Interviewer: The target is a bacterial SCP2 domain-containing protein: MAETTVTGFFESLQEKLAKDPAKLAGLSCVYQFRVGDASYNVTFVDGKAVVAKGEASAPSCTVTMAENDFLALLSGKLNGQMAFMTGKLKVAGDFGLALKLESLLKA

The starting minibinder is: SLYLTKKIKRAAELFQELSEEEREEFFADYEKMKEEAKPKSEKDFDKLFIKFFFLILRKHGKMPAEEVEELFKMVDAQ

Computed backbone of the complex, before any changes:
């Protein structure tokens, strides 16, 4: 990703996901992201992804990270399994969805 | 499978409740599993990571060895 901020990443994410609809096929879930003080949710339904600021009412999976850890994850400096094992990435809900996250977010 | 998904979720919840010191105890166990299994692909690493969670449940007395063996087979069939 060329983006260097959390806000910039999420504001461009919907358009970036729309460029590779094969990644979206068969997904029906809601990811909640709590990154530092920011909250964003991503809804996958009917082969589309919708990104919104704020809290979803019934997320399938909630991922919580500090801002700089999230940016390190996006840039590949931090591995997702190690982030989880060291407590830098916290998961509530469907852990299987958390495992898919890194591939969904890669450009 | 819904059963497997629920067991994975519970194992991940338990791991996240551990202290930093307790997590460090399990790091050595995971490294040993990697040495023995010699995973080569990202999918193999993911499967091994999931199996590690079931061993945590066994260590906490929450899952008998026979159930862990069954779950390992289910993961391998994925």
């Amino acid at each position: 990703m060329a983006e260097t901020t959390v806000t910039g990443f999420f504001e461009s994410l919907q358009e970036k996901l729309a460029k590779d609809p094969a990644k979206l096929a068969g997904l029906s879930c809601v990811y909640q992201f709590r990154v530092g003080d920011a909250s964003y949710n991503v809804t996958f339904v009917d082969g589309k992804a919708v990104v919104a600021k704020g809290e979803a009412s019934a997320p399938s999976c909630t991922v919580t990270m500090a801002e700089n850890d999230f940016l390190a994850l996006l840039s590949g400096k931090l591995n997702g399994q190690m982030a989880f094992m060291t407590g830098k990435l916290k998961v509530a809900g469907d852990f299987g969805l958390a495992l898919k996250l890194e591939s969904l977010l890669k450009a | 499978s819904l059963y497997l998904t629920k067991k994975i979720k519970r194992a991940a919840e338990l791991f996240q409740e551990l202290s930093e010191e307790e997590r460090e105890e399990f790091f050595a166990d995971y490294e040993k599993m990697k040495e023995e299994a010699k995973p080569k692909s990202e999918k193999d690493f993911d499967k091994l990571f999931i199996k590690f969670f079931f061993l945590i449940l066994r260590k906490h007395g929450k899952m008998p060895a026979e159930e862990v063996e069954e779950l390992f087979k289910m993961v391998d069939a994925q």

Every structure and outcome here is computed rather than measured. What does mutating binder Lys9 to Asn do?

Designer: The predicted effect is positive. In helix 1, lysine rests against target Gly93, whereas asparagine hydrogen-bonds to the backbone of target Phe95. A short amide probably suits that spacing. Asn9 enters the running best.

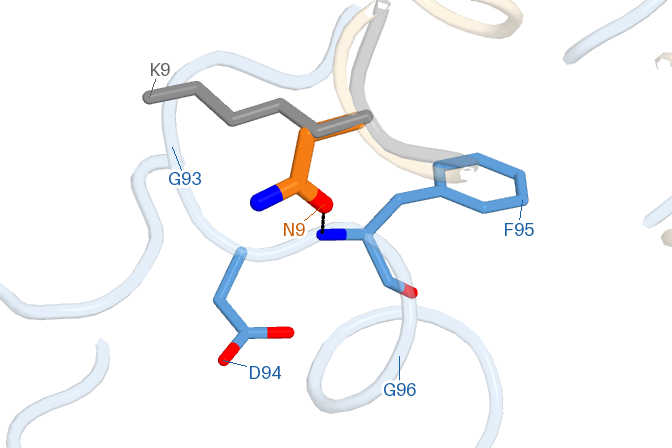
Lys9 to Asn near target Gly93 and Phe95, with the old side chain gray, the new one orange and target residues blue. The close-ups each come from a single predicted structure, whose polar contacts are dashed; the discussion ignores those that don't recur across predictions.

Interviewer: And Ala12 to Trp, in the same helix?

Designer: It is computed to be strongly unfavorable. Alanine sits against target Phe95, and tryptophan leaves no reliable binding arrangement, which suggests there is little room here. Ala12 stays.

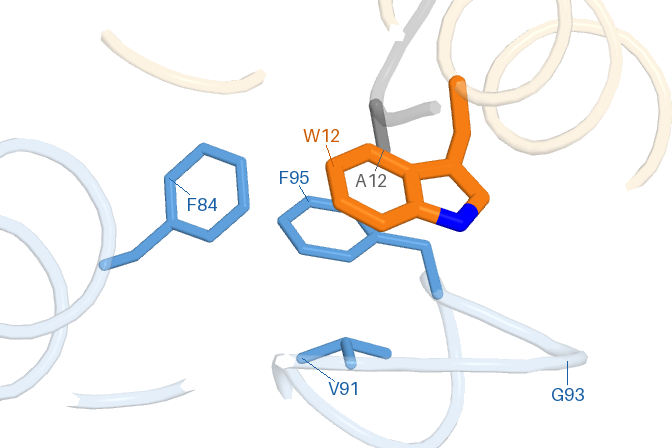
Ala12 to Trp, with target Phe84, Val91 and Phe95.

Interviewer: What about Phe52 to Leu, in helix 3?

Designer: The modelled interaction is essentially unchanged. Leucine loses the contact with target Met85, but binder Phe26 now meets that methionine, perhaps compensating. The mutation is not kept.

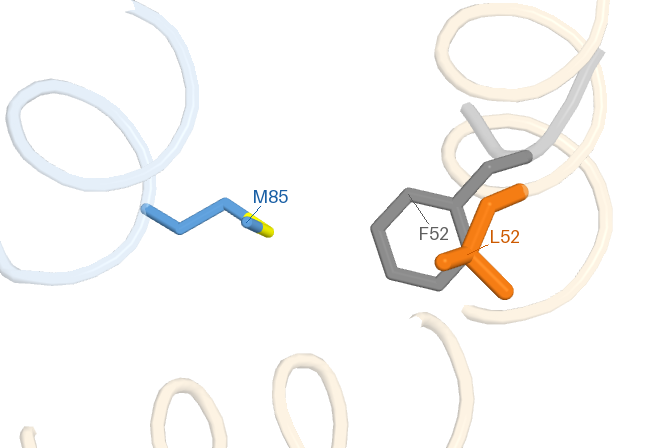
Phe52 to Leu, with target Met85.

Interviewer: Phe49 to Thr, one turn earlier?

Designer: The modelled interaction gets weaker. The ring spans target Gln81, Met85, Phe95 and Leu99, while threonine only hydrogen-bonds to Gln81. That bond apparently cannot replace broad hydrophobic coverage, so Phe49 remains.

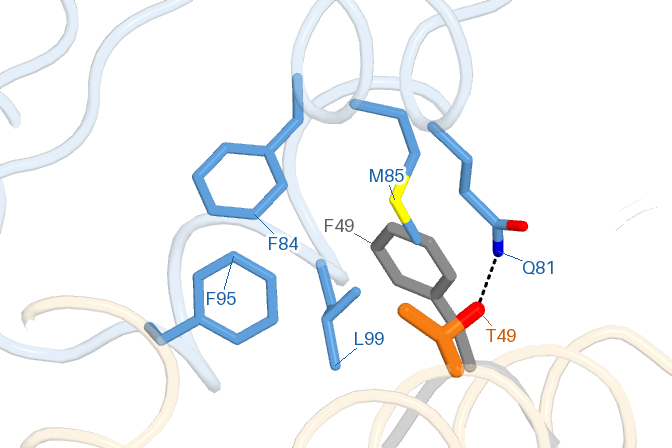
Phe49 to Thr among target Gln81, Met85, Phe95 and Leu99.

Interviewer: This round pairs Phe27 to Arg with Ala28 to Lys, in helix 2. What happens?

Designer: The pair is computed to be favorable, and both join the running best. Phe27 lies against target Met85 and Thr86, while Arg27 meets target Met82 and Met85, plausibly through its long aliphatic stem. Position 28 has no consistent contact either way, but neither mutation can be credited alone.

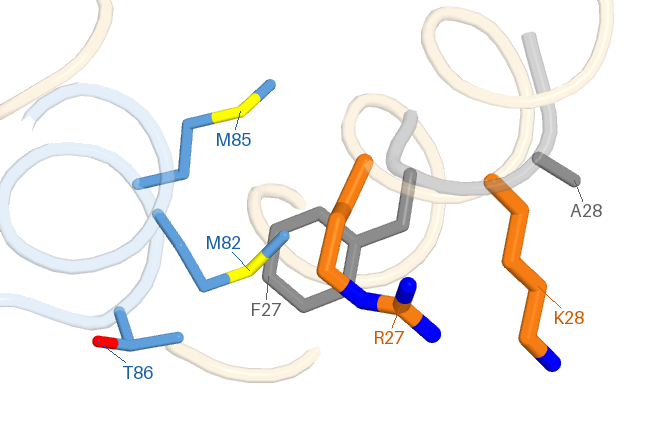
Phe27 to Arg and Ala28 to Lys, with target Met82, Met85 and Thr86.

Interviewer: How does Phe53 to Ile fare, in helix 3?

Designer: The predicted effect is neutral. Isoleucine keeps target Phe95 but loses target Phe84. New hydrogen bonds, from binder Arg23 to the target Met85 backbone and binder Glu42 to target Ser103, may offset that. The running best is unchanged.

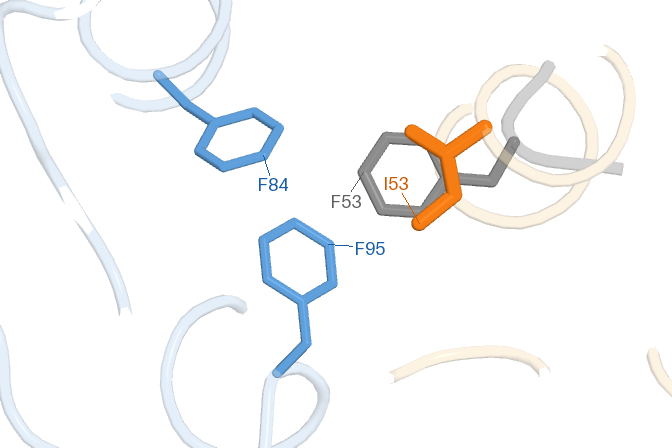
Phe53 to Ile, with target Phe84 and Phe95.

Interviewer: Tyr30 to His, in helix 2?

Designer: That has a negative predicted effect and is dropped. Tyrosine touches target Gln81 and Met85 and hydrogen-bonds to Gln81. Histidine retains only Met85, probably because it is too short to reach the glutamine.

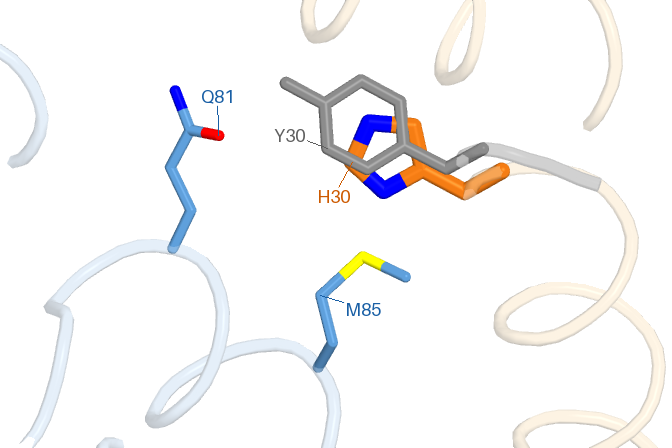
Tyr30 to His, with target Gln81 and Met85.

Interviewer: What about Leu14 to Glu, in helix 1?

Designer: It is computed to make little difference. Neither side chain steadily engages the target, which may be why the charge is tolerated. Leu14 stays.

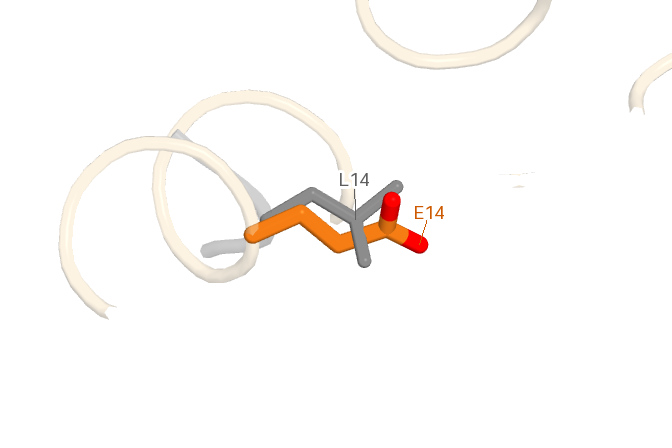
Leu14 to Glu, with no target residue near enough to draw.

Interviewer: And Ala12 to Tyr?

Designer: The predicted effect is strongly negative. Alanine's fit against target Phe95 gives way to a complex that cannot be placed with confidence. As with tryptophan, crowding is the likely cause, and alanine is retained.

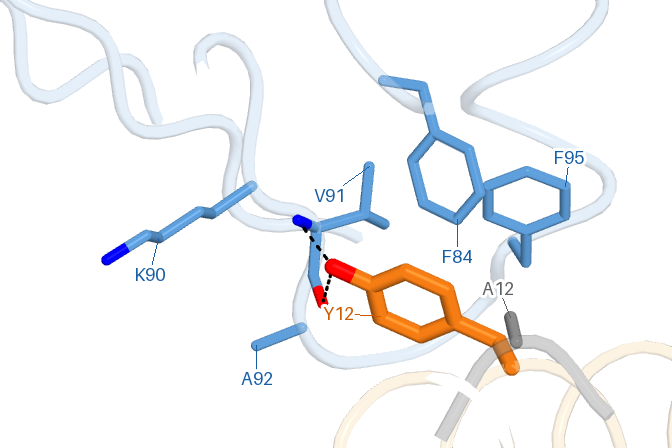
Ala12 to Tyr, with target Phe84, Val91 and Phe95.

Interviewer: What does Asn9 to His do?

Designer: The modelled interaction gets much weaker, so Asn9 stays. Histidine trades the hydrogen bond to the target Phe95 backbone for contact and a backbone bond at target Gly93. Lysine also sits at Gly93, suggesting that the particular bond to Phe95 matters.

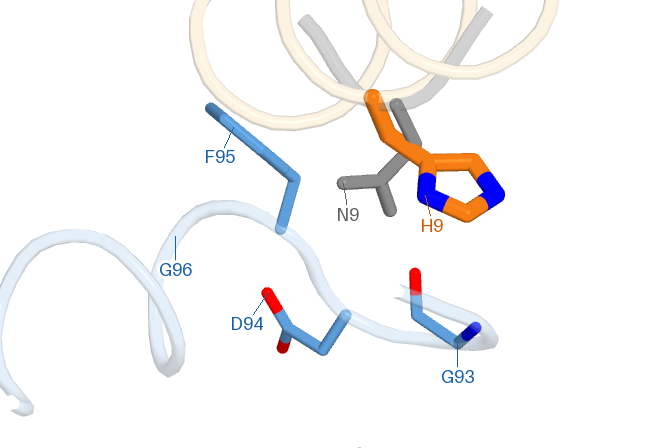
Asn9 to His, with target Gly93, Asp94 and Phe95.

Interviewer: Gln16 to Glu, further along helix 1?

Designer: It is computed to be highly unfavorable and is discarded. Both residues touch target Phe84 and hydrogen-bond to the target Val91 backbone, so these contacts don't explain it. Partly burying a negative charge may be costly.

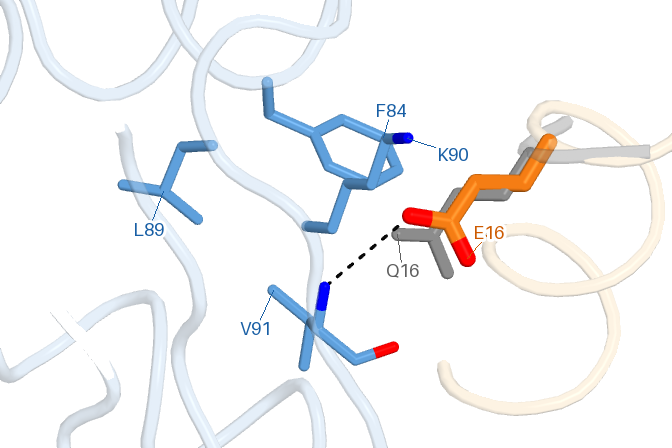
Gln16 to Glu, with target Phe84, Lys90 and Val91.

Interviewer: How about Tyr30 to Gln?

Designer: Its predicted effect is negative. Like histidine, glutamine keeps target Met85 but loses target Gln81. Hydrogen-bonding ability seems insufficient without tyrosine's reach, and Tyr30 remains.

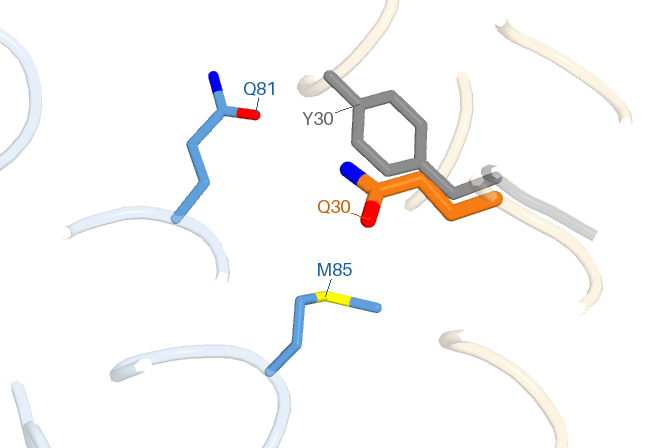
Tyr30 to Gln, with target Gln81 and Met85.

Interviewer: This round combines Asn9 to Ile with Arg23 to Tyr. What is the result?

Designer: Together they are computed to be very unfavorable, and neither is kept. No dependable arrangement emerges. Isoleucine's side chain cannot make asparagine's bond to target Phe95, while Arg23, in helix 2, only grazes target Met85 and Thr86 beforehand. The lost bond is a plausible cause, but the two effects cannot be separated.

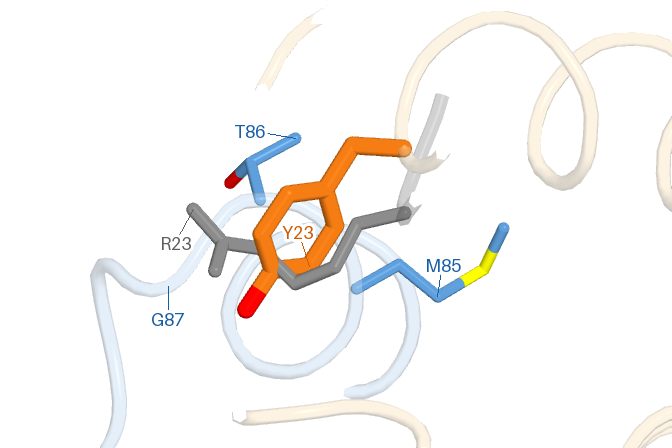
Arg23 to Tyr, with target Met85, Thr86 and Gly87.

Interviewer: And Arg23 to Glu alone?

Designer: The modelled interaction weakens, so arginine stays. Glutamate just brushes target Met85, and binder Arg27 shifts from target Met82 toward Thr86. Such light contacts explain little, though a negative charge might sit poorly near backbone carbonyls.

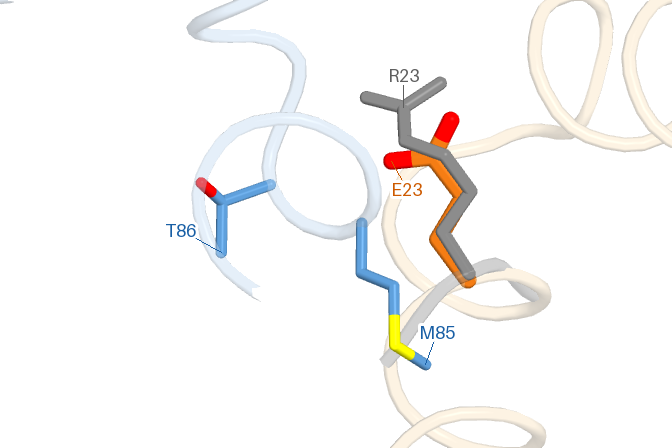
Arg23 to Glu, with target Met85 and Thr86.

Interviewer: What about Phe52 to Ala?

Designer: The modelled interaction gets stronger, and Ala52 joins the running best. As with leucine, the contact with target Met85 goes and binder Phe26 takes it up. Here, though, binder Asp46 also reaches target Leu99, and binder Phe49 reaches target Phe84. Removing more bulk may let neighboring residues settle against the target.

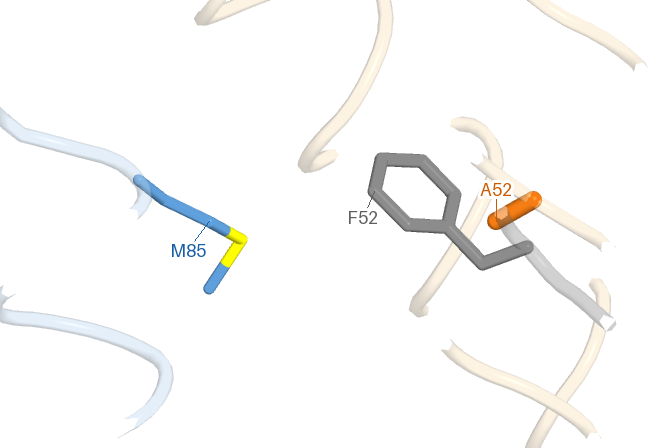
Phe52 to Ala, with target Met85.

Interviewer: And Phe53 to Ile on this background?

Designer: Now the predicted effect is positive, and Ile53 is kept. It again holds target Phe95 and gives up target Phe84, so its own contacts don't explain the gain. The backgrounds differ only at position 52, which suggests that the benefit depends on the neighboring alanine.

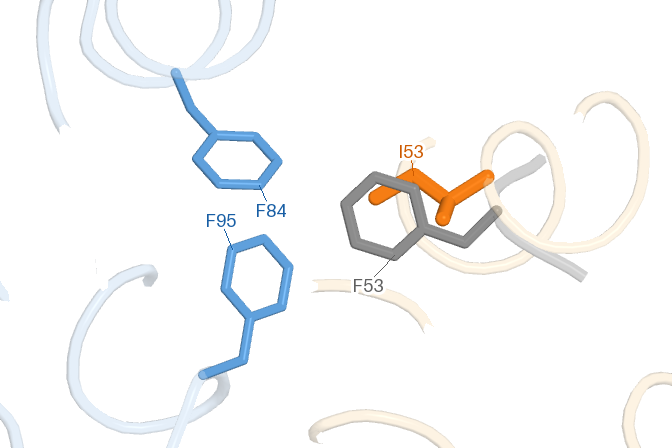
Phe53 to Ile beside target Phe84 and Phe95.

Interviewer: Which design comes out best overall?

Designer: The one carrying Asn9, Arg27, Lys28, Ala52 and Ile53. It is computed to be far more favorable than the start, with a confidently predicted interface: SLYLTKKINRAAELFQELSEEEREEFRKDYEKMKEEAKPKSEKDFDKLFIKAIFLILRKHGKMPAEEVEELFKMVDAQ

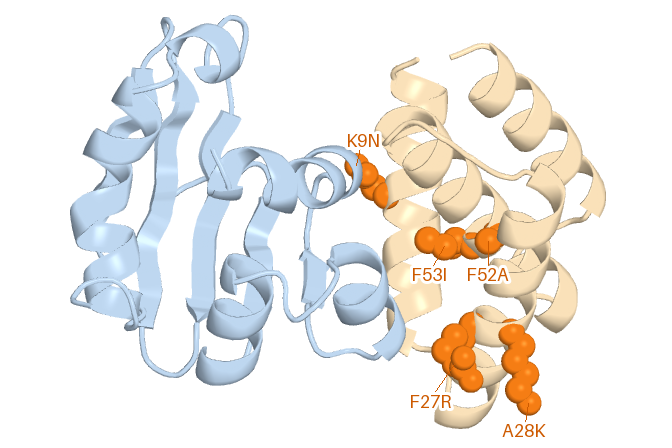
The whole final complex, with the target pale blue, the binder pale orange and side chains that differ from the start as orange spheres.

Interviewer: What does this target want from a binder?

Designer: The predictions favor hydrophobic cover over target Phe84, Met85, Phe95 and Leu99. A large ring at binder position 49 is central, surrounded by Ile8, Phe15, Phe26, Ile50 and Ile53. They also favor precisely placed polar groups on the binder: Asn9 for the target Phe95 backbone, neutral Gln16 for the target Val91 backbone, and Tyr30 for target Gln81.

Small residues are preferred at binder positions 12 and 52, with Ile53 helping alongside Ala52, and Arg27 with Lys28 is favored as a pair. The predictions argue against bulky rings at 12, histidine at 9, glutamate at 16 or 23, shorter polar side chains at 30, and threonine at 49.